The target was a YdhG-like domain-containing protein: MTTTDPRVDAYIANAAPFARPLLERLRRDVHAACSHIDESIRWGRPVFMHQGRLIAGMAAFKQHASFGYWRASEVTGAARNDGMGQFGRLRTLDDLPPAKDIAEQVRRAVTLVDSDAPRPARPRTPRPALEMPEVMRSALAAHPAAKATFDGFPPSQRRDYVEWIVEAKREDTRDRRLAQALEWLAEGKPRHWKHMPR

The starting binder was a nanobody, numbered here sequentially along its chain: QVQLVESGGGLVQAGGSLRLSCAASGRTIRNDPVGWFRQAPGKERDIVAAIIPFIGSIYYADSVKGRFTISRDNAKNTVYLQMNSLKPEDTAVYYCNAEIQLPGQSRPIESWGQGTQVTVSS

The predicted pose of the binder on its target:
């Protein structure tokens, strides 16, 4: 329904059999709550992102699964802010709250991200993919570290770089932006890293 | 601002052990994801292990499972990587990385240490 990541598919498929329905349910409920959720793998675990920022993550272990919000205290209230997985150790579907509770929490997490953004009158519907310019494709192919970083970003963060290059009106500006992008990518940085929390 | 400083690297014989430390300063990293990455000569930087507090998860790459242990001492604001049964293939520069959540803001600050060299001889 929304953007999914094949690496998350693989993570779930490789999880212990008891955990697969738990992870699938959590994944479905997160996407059902908001159409603008991207997926990625961070620190070896599935994470859910909105506007390039973490909102939640999940994992499967030998005897339980877990799910948690990045900003748990603000999503669930101060009385339940303990830094553990939001729903405790998950072993069966009965351990999960109703889908409506997850939807409310996810929407609150999304709202927190939206309220911190300085300028996002962006549509909630996915924007059409920007075509990567050939000069950018060639430059990434010539810089394997930068390419690996770029390919590992969520689609929205990849789009941020492509958009920056495409928006240059002059070729010299484009070339300077591309050189800078390669440097930041080699350092593991998303396009807007300077505007991330200070 | 958050600064990460790795220490504990060195030269060790195969089969030996080292304990790496990643000391954070500037703010507490108790609730932030922290990972150890390594980069061997001529290779890309790869994840080794991570603590992801908000989902209660610890991650290990397959190549180090059973040999390496990541842990955290919140009182010292420090994350450790205990490396046992070291192999020459573990030779690399090891980097600490954290995603720092600031109060009242949803945008994390990504911080990397300068790296510490681990060399495992046969």
């Amino acid at each position: 329904m929304t953007t999914t990541d094949p690496r998350v598919d693989a993570y779930i498929a490789n999880a212990a059999p008891f955990a697969r329905p738990l992870l699938e349910r959590l994944r479905r409920d997160v996407h059902a709550a908001c159409s603008h959720i991207d997926e990625s793998i961070r620190w070896g675990r599935p994470v859910f992102m909105h506007q390039g920022r973490l909102i939640a993550g999940m994992a499967a272990f030998k005897q339980h699964a877990s799910f948690g919000y990045w900003r748990a205290s603000e999503v669930t209230g101060a009385a339940r802010n303990d830094g553990m997985g939001q729903f405790g150790r998950l072993r069966t579907l009965d351990d999960l709250p109703p889908a409506k509770d997850i939807a409310e929490q996810v929407r609150r997490a999304v709202t927190l991200v939206d309220s911190d953004a300085p300028r996002p009158a962006r549509p909630r519907t996915p924007r059409p993919a920007l075509e990567m310019p050939e000069v950018m494709r060639s430059a990434l192919a010539a810089h394997p570290a930068a390419k690996a970083t770029f390919d590992g970003f969520p689609p929205s963060q990849r789009r941020d770089y492509v958009e920056w290059i495409v928006e240059a009106k002059r070729e010299d500006t484009r070339d300077r932006r591309l050189a800078q992008a390669l440097e930041w990518l080699a350092e593991g940085k998303p396009r807007h890293w300077k505007h991330m929390p200070r | 601002q958050v600064q990460l400083v790795e220490s504990g690297g060195g030269l060790v014989q195969a089969g030996g052990s080292l304990r790496l430390s990643c000391a954070a300063s500037g703010r507490t990293i108790r609730n932030d994801p922290v990972g150890w990455f390594r980069q061997a000569p001529g290779k890309e930087r790869d994840i080794v292990a991570a603590i992801i507090p908000f989902i209660g998860s610890i991650y290990y790459a397959d190549s180090v499972k059973g040999r390496f242990t990541i842990s955290r001492d919140n009182a010292k604001n420090t994350v450790y990587l205990q490396m046992n049964s070291l192999k020459p293939e573990d030779t690399a520069v090891y980097y600490c990385n954290a995603e720092i959540q600031l109060p009242g803001q949803s945008r994390p600050i990504e911080s990397w240490g300068q790296g510490t060299q681990v060399t495992v001889s046969s």

All structures and effects on binding were computed rather than measured, and these predictions may be mistaken.

The first variant combined P33F in CDR1 with F54I and S57Y in CDR2, and it ranked far lower than the starting sequence. Binder P33 had rested against target W43 and W70, binder F54 against both tryptophans as well as A56 and Y69, and binder S57 had hydrogen-bonded to target R45. The variant could not be placed reliably on the target, and no single substitution could be blamed. The starting design remained the parent sequence.

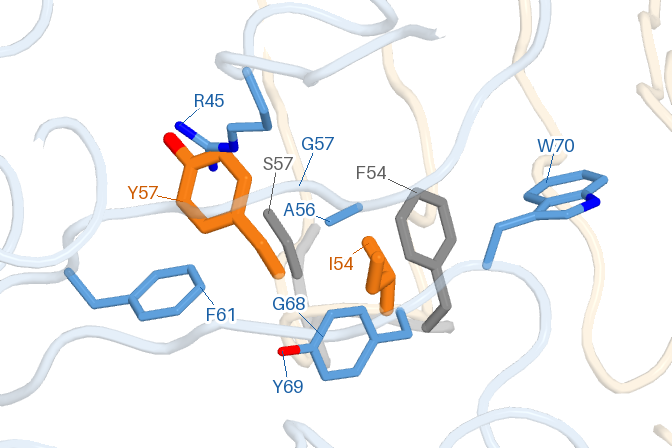
F54I and S57Y are overlaid on the parent pose near target R45, Y69 and W70, with old side chains in gray, new ones in orange and target residues in blue. Dashes in these pictures mark polar contacts in a single prediction; the text counts only contacts that most of the models share.

Y59W, in CDR2, was predicted to bind worse. The tyrosine had lain along target W43, G44 and R45, whereas the tryptophan reached only W43. The binder shifted and made new CDR3 contacts with target R53 and P118, but these apparently did not compensate for the poorer fit of the larger ring.

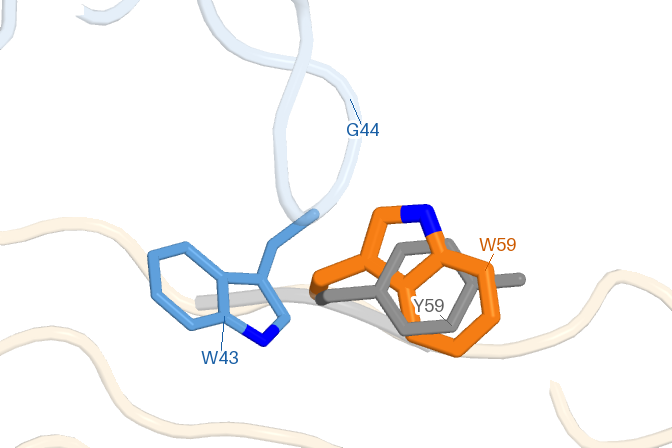
Y59W is shown beside target W43 and G44, with the parent overlaid on the new pose.

Y59N was predicted to be tolerated, ranking about level with the parent sequence, which was kept. In a shifted pose, the asparagine hydrogen-bonded to the backbone of target W43 and still touched R45. A small polar side chain may thus have replaced the ring by holding the same two residues in another way.

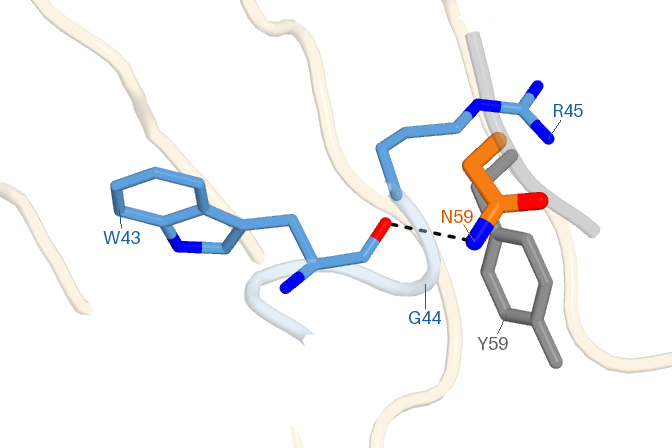
Y59N is shown with target W43, G44 and R45.

Q105N, in CDR3, left predicted binding essentially unchanged. The glutamine had only grazed target D116 and P197, and after a shift in pose the shorter amide lay against target R119. One peripheral contact seemed as good as another, and the substitution was not retained.

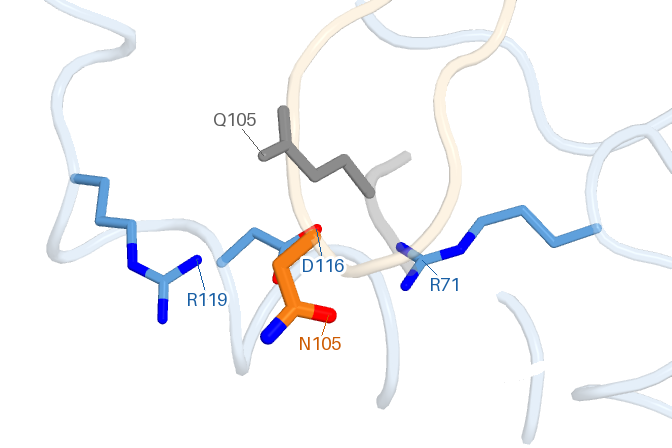
Q105N appears near target R71, D116 and R119, with the parent overlaid on the new pose.

With A50G, in CDR2, the modelled interface improved. The alanine had pressed against target W43, which the glycine scarcely reached. The binder resettled, bringing its P33 and F54 against target L54 and its I52 against target R45. Removing a methyl group probably gave the neighboring residues room to fit more closely. This variant became the parent sequence.

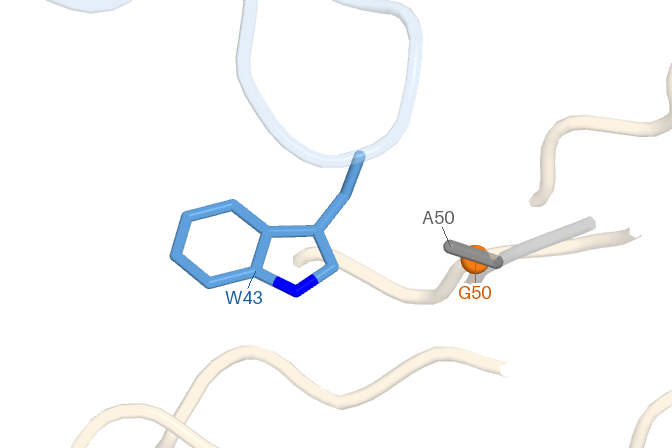
A50G is shown next to target W43.

P33S in CDR1, together with E99A and P108E in CDR3, was predicted to be severely damaging. Serine at binder position 33 kept target W43 but lost L54. Binder E108 gave up the proline's packing against target G52 and R53 for a salt bridge to target R42, while the bridges from binder E99 and E110 to that arginine disappeared. The new charge pair seemed a poor exchange for these combined losses.

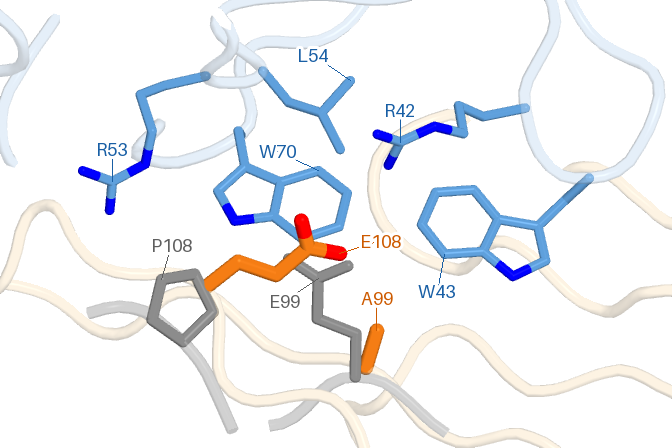
P108E and E99A appear among target R42, W43 and R53, with the parent overlaid on the new pose.

The variant carrying I55S, S57D and P108R ranked far lower and had no dependable pose. In CDR2, binder I55 had nestled among target R45, G57, M58, F67 and G68, a surface that serine would be poorly suited to cover. Binder S57 had hydrogen-bonded to target R45, and P108 had adjoined target R53, which might repel an arginine. These effects could not be separated.

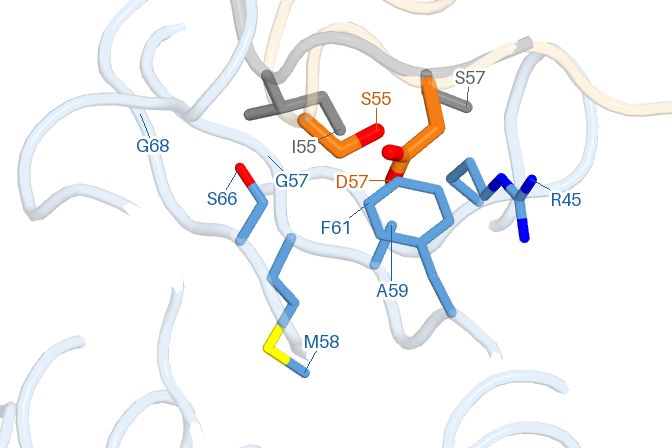
I55S and S57D are overlaid on the parent pose near target R45, M58 and F61.

I55L alone made predicted binding much weaker. The leucine preserved the backbone hydrogen bond to target S66 and most of the packing, but no longer reached target G68. Binder P33 and F54 also parted from target L54, and binder S57 lost its packing against target R45. In this parent sequence, a change in branching seemed enough to disturb the surrounding contacts.

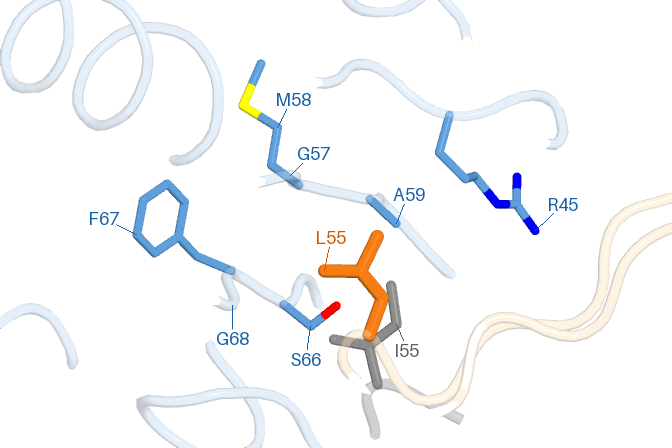
I55L is shown among target G57, M58, F67 and G68, with the parent overlaid on the new pose.

When D32L, I58A and Q105S were combined, one in each CDR, the modelled interface deteriorated sharply. Binder positions 58 and 105 kept their backbone hydrogen bonds to target R45 and R53, respectively. Binder D32 had brushed target W70, and the leucine found no lasting partner. These local contacts explained little, so the cost may have come from the shifted pose, which gained packing on target W70 but lost some on L54 and F67.

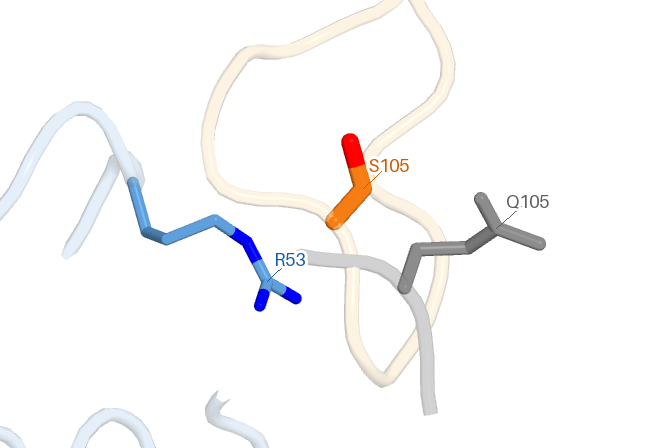
Q105S is shown beside target R53.

E99L, in CDR3, was predicted to be advantageous. The glutamate had formed a salt bridge with target R42 and touched W43. The leucine gave up the bridge but lay against target W43, L54 and W70, suggesting that this greasy patch was better served by a hydrocarbon side chain than by a charge. New hydrogen bonds also joined the backbone of binder G56 and S106 to target G83 and R53, respectively. E99L joined A50G in the parent sequence.

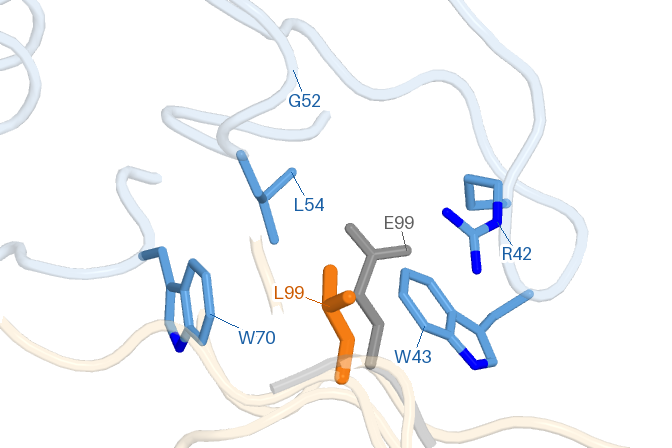
E99L is shown with target R42, W43, L54 and W70.

Q105M ranked about the same as the parent sequence and was not carried forward. Both residues hydrogen-bonded to target R53 through their backbone, which may explain why the side chain mattered so little.

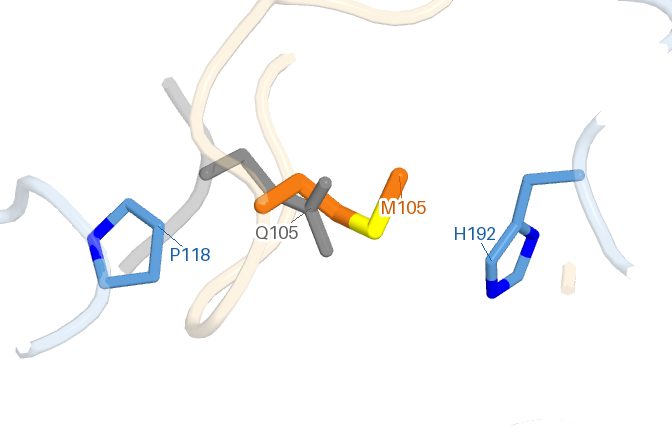
Q105M appears near target P118 and H192, with the parent overlaid on the new pose.

The Y59V variant was predicted to bind far worse. The short, branched valine kept target R45 but lost W43 and G44, and the pose moved. Tyrosine and asparagine had each engaged both W43 and R45, whereas tryptophan and valine each held only one. Although the parent sequences differed, spanning the two appeared to be the job of this position.

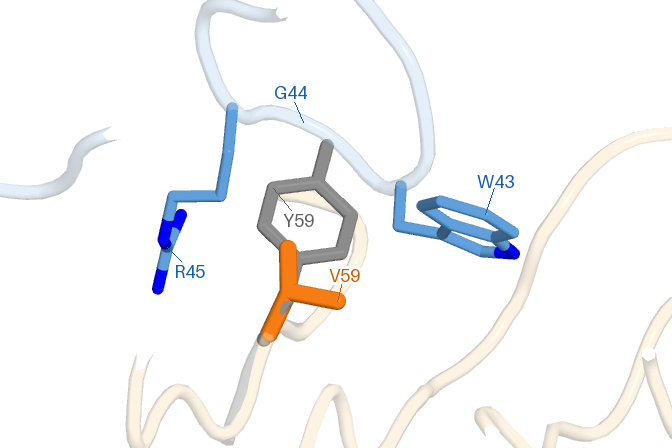
Y59V is shown beside target W43, G44 and R45, with the parent overlaid on the new pose.

Together, G35F in CDR1 and P53F and F54W in CDR2 ranked far lower. Binder G35 and P53 had only skimmed target W43 and G83, respectively, while binder F54 had fitted among target L54, A56, G68, Y69 and W70. No credible pose emerged. Crowding was a plausible cause, since every substitution added bulk.

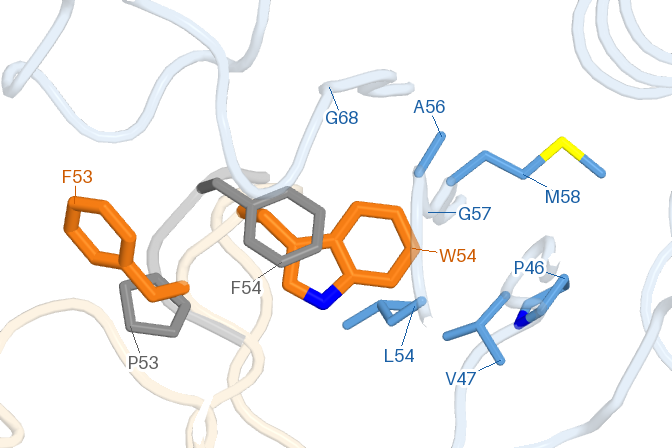
F54W and P53F are overlaid on the parent pose near target L54, A56 and G68.

Predicted binding was weaker with L99N. The asparagine retained target W43 but lost L54 and W70, and the binder shifted until its framework residues Q39 and R45 met target P144 and A145. Because asparagine is close to leucine in size but polar, the result supported a preference for hydrophobic packing here.

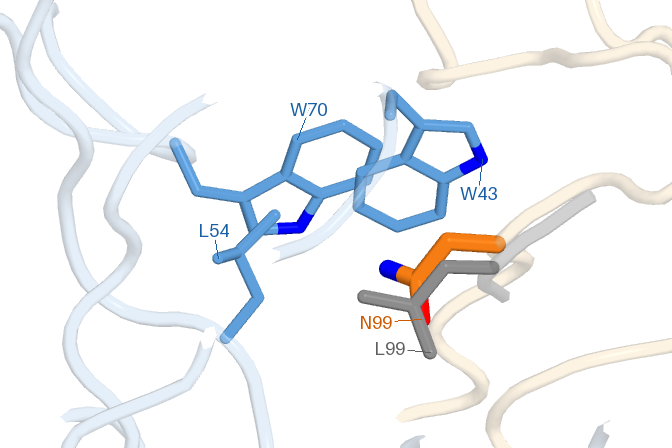
L99N appears with target W43, L54 and W70, with the parent overlaid on the new pose.

R30S, I55V and L99E were predicted to be highly damaging as a set. Binder position 30, in CDR1, had no stable contact before or after. The smaller valine lost target M58, F67 and G68, and the glutamate regained its bridge to target R42 at the expense of L54 and W70. Binder F54 also lost some packing. The hydrophobic center of the interface thus thinned in several places, which probably accounted for the decline.

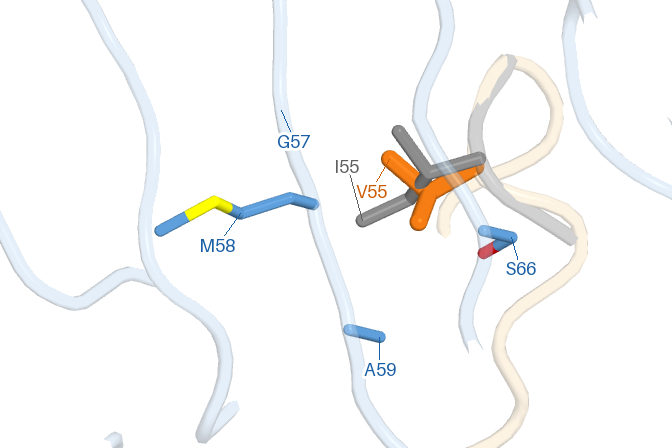
I55V is shown near target G57, M58 and S66, with the parent overlaid on the new pose.

N97F, in CDR3, ranked lower. The asparagine had hydrogen-bonded to target W43, and the phenylalanine leaned against that residue instead. Despite some added packing elsewhere, CDR2 lost contact with target G68 and F61, and binder I58 lost its backbone hydrogen bond to target R45. A compact polar partner seemed to suit this side of W43 better than a ring.

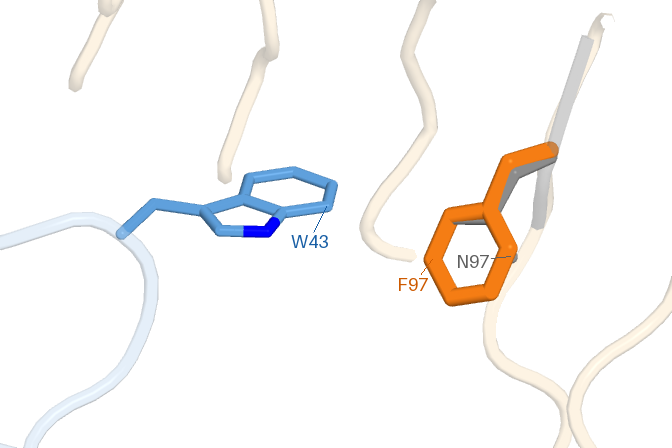
N97F is shown against target W43, with the parent overlaid on the new pose.

With D32S, I55L and P103R, one in each CDR, predicted binding was stronger. Binder D32 had hydrogen-bonded to target W70 and P103 had grazed target D116, yet neither replacement made a persistent contact. Leucine at position 55 exchanged target G68 for R45, and in the shifted pose binder F54 gained target G57. Unlike in the earlier I55L variant, F54 also kept hold of target L54. The contacts did not clearly explain the gain, but all three substitutions entered the parent sequence.

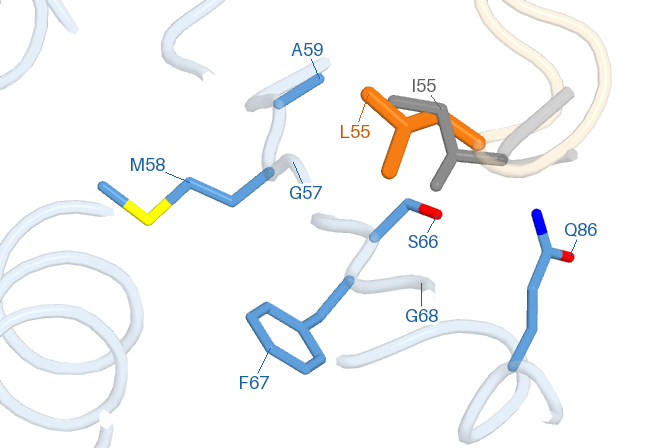
I55L appears among target G57, M58, F67 and G68, with the parent overlaid on the new pose.

The reversion L55I was predicted to be neutral, and the leucine was kept. Isoleucine recovered target G68 and released R45, while binder Q101 gained contacts with target R53 and L54, and binder P33 and F54 each lost some packing. The two isomers were about equivalent in this background, so the preceding gain probably owed more to D32S, P103R or both.

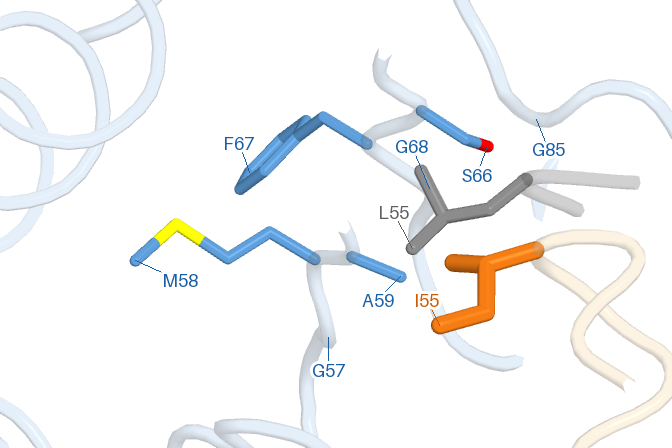
L55I is shown with target G57, M58, F67 and G68.

The best design carried D32S, A50G, I55L, E99L and P103R. It ranked far higher than the starting nanobody, and its interface was modelled with confidence.

Its sequence was: QVQLVESGGGLVQAGGSLRLSCAASGRTIRNSPVGWFRQAPGKERDIVAGIIPFLGSIYYADSVKGRFTISRDNAKNTVYLQMNSLKPEDTAVYYCNALIQLRGQSRPIESWGQGTQVTVSS

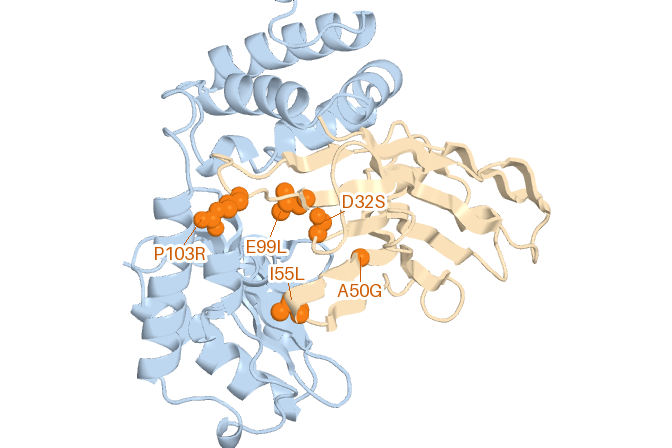
The final complex is shown with the target in pale blue, the binder in pale orange and the side chains that differ from the start as orange spheres.

The predictions favored a binder that covered target W43, L54 and W70 with closely fitting nonpolar side chains. Binder P33, I47, I52, F54 and L99 supplied this cover, with leucine preferred at 99 over glutamate or asparagine, and glycine at 50 apparently leaving room for the fit. Binder position 55 was best filled by isoleucine or, depending on the background, leucine, lying against target G57, M58 and F67. Position 59 called for a residue that engaged both target W43 and R45, as tyrosine and asparagine did.

Polar contacts completed the favored interface. Binder N97 and S57 hydrogen-bonded to target W43 and R45, binder E110 paired with target R42, and the binder backbone at 55, 58 and 106 bonded to target S66, R45 and R53. Position 105 accepted asparagine or methionine with little effect. The predictions argued against tryptophan or valine at 59 and phenylalanine at 97. Less certainly, because the substitutions came in groups, they also argued against shrinking residue 55 or adding aromatic bulk around binder positions 33 and 54.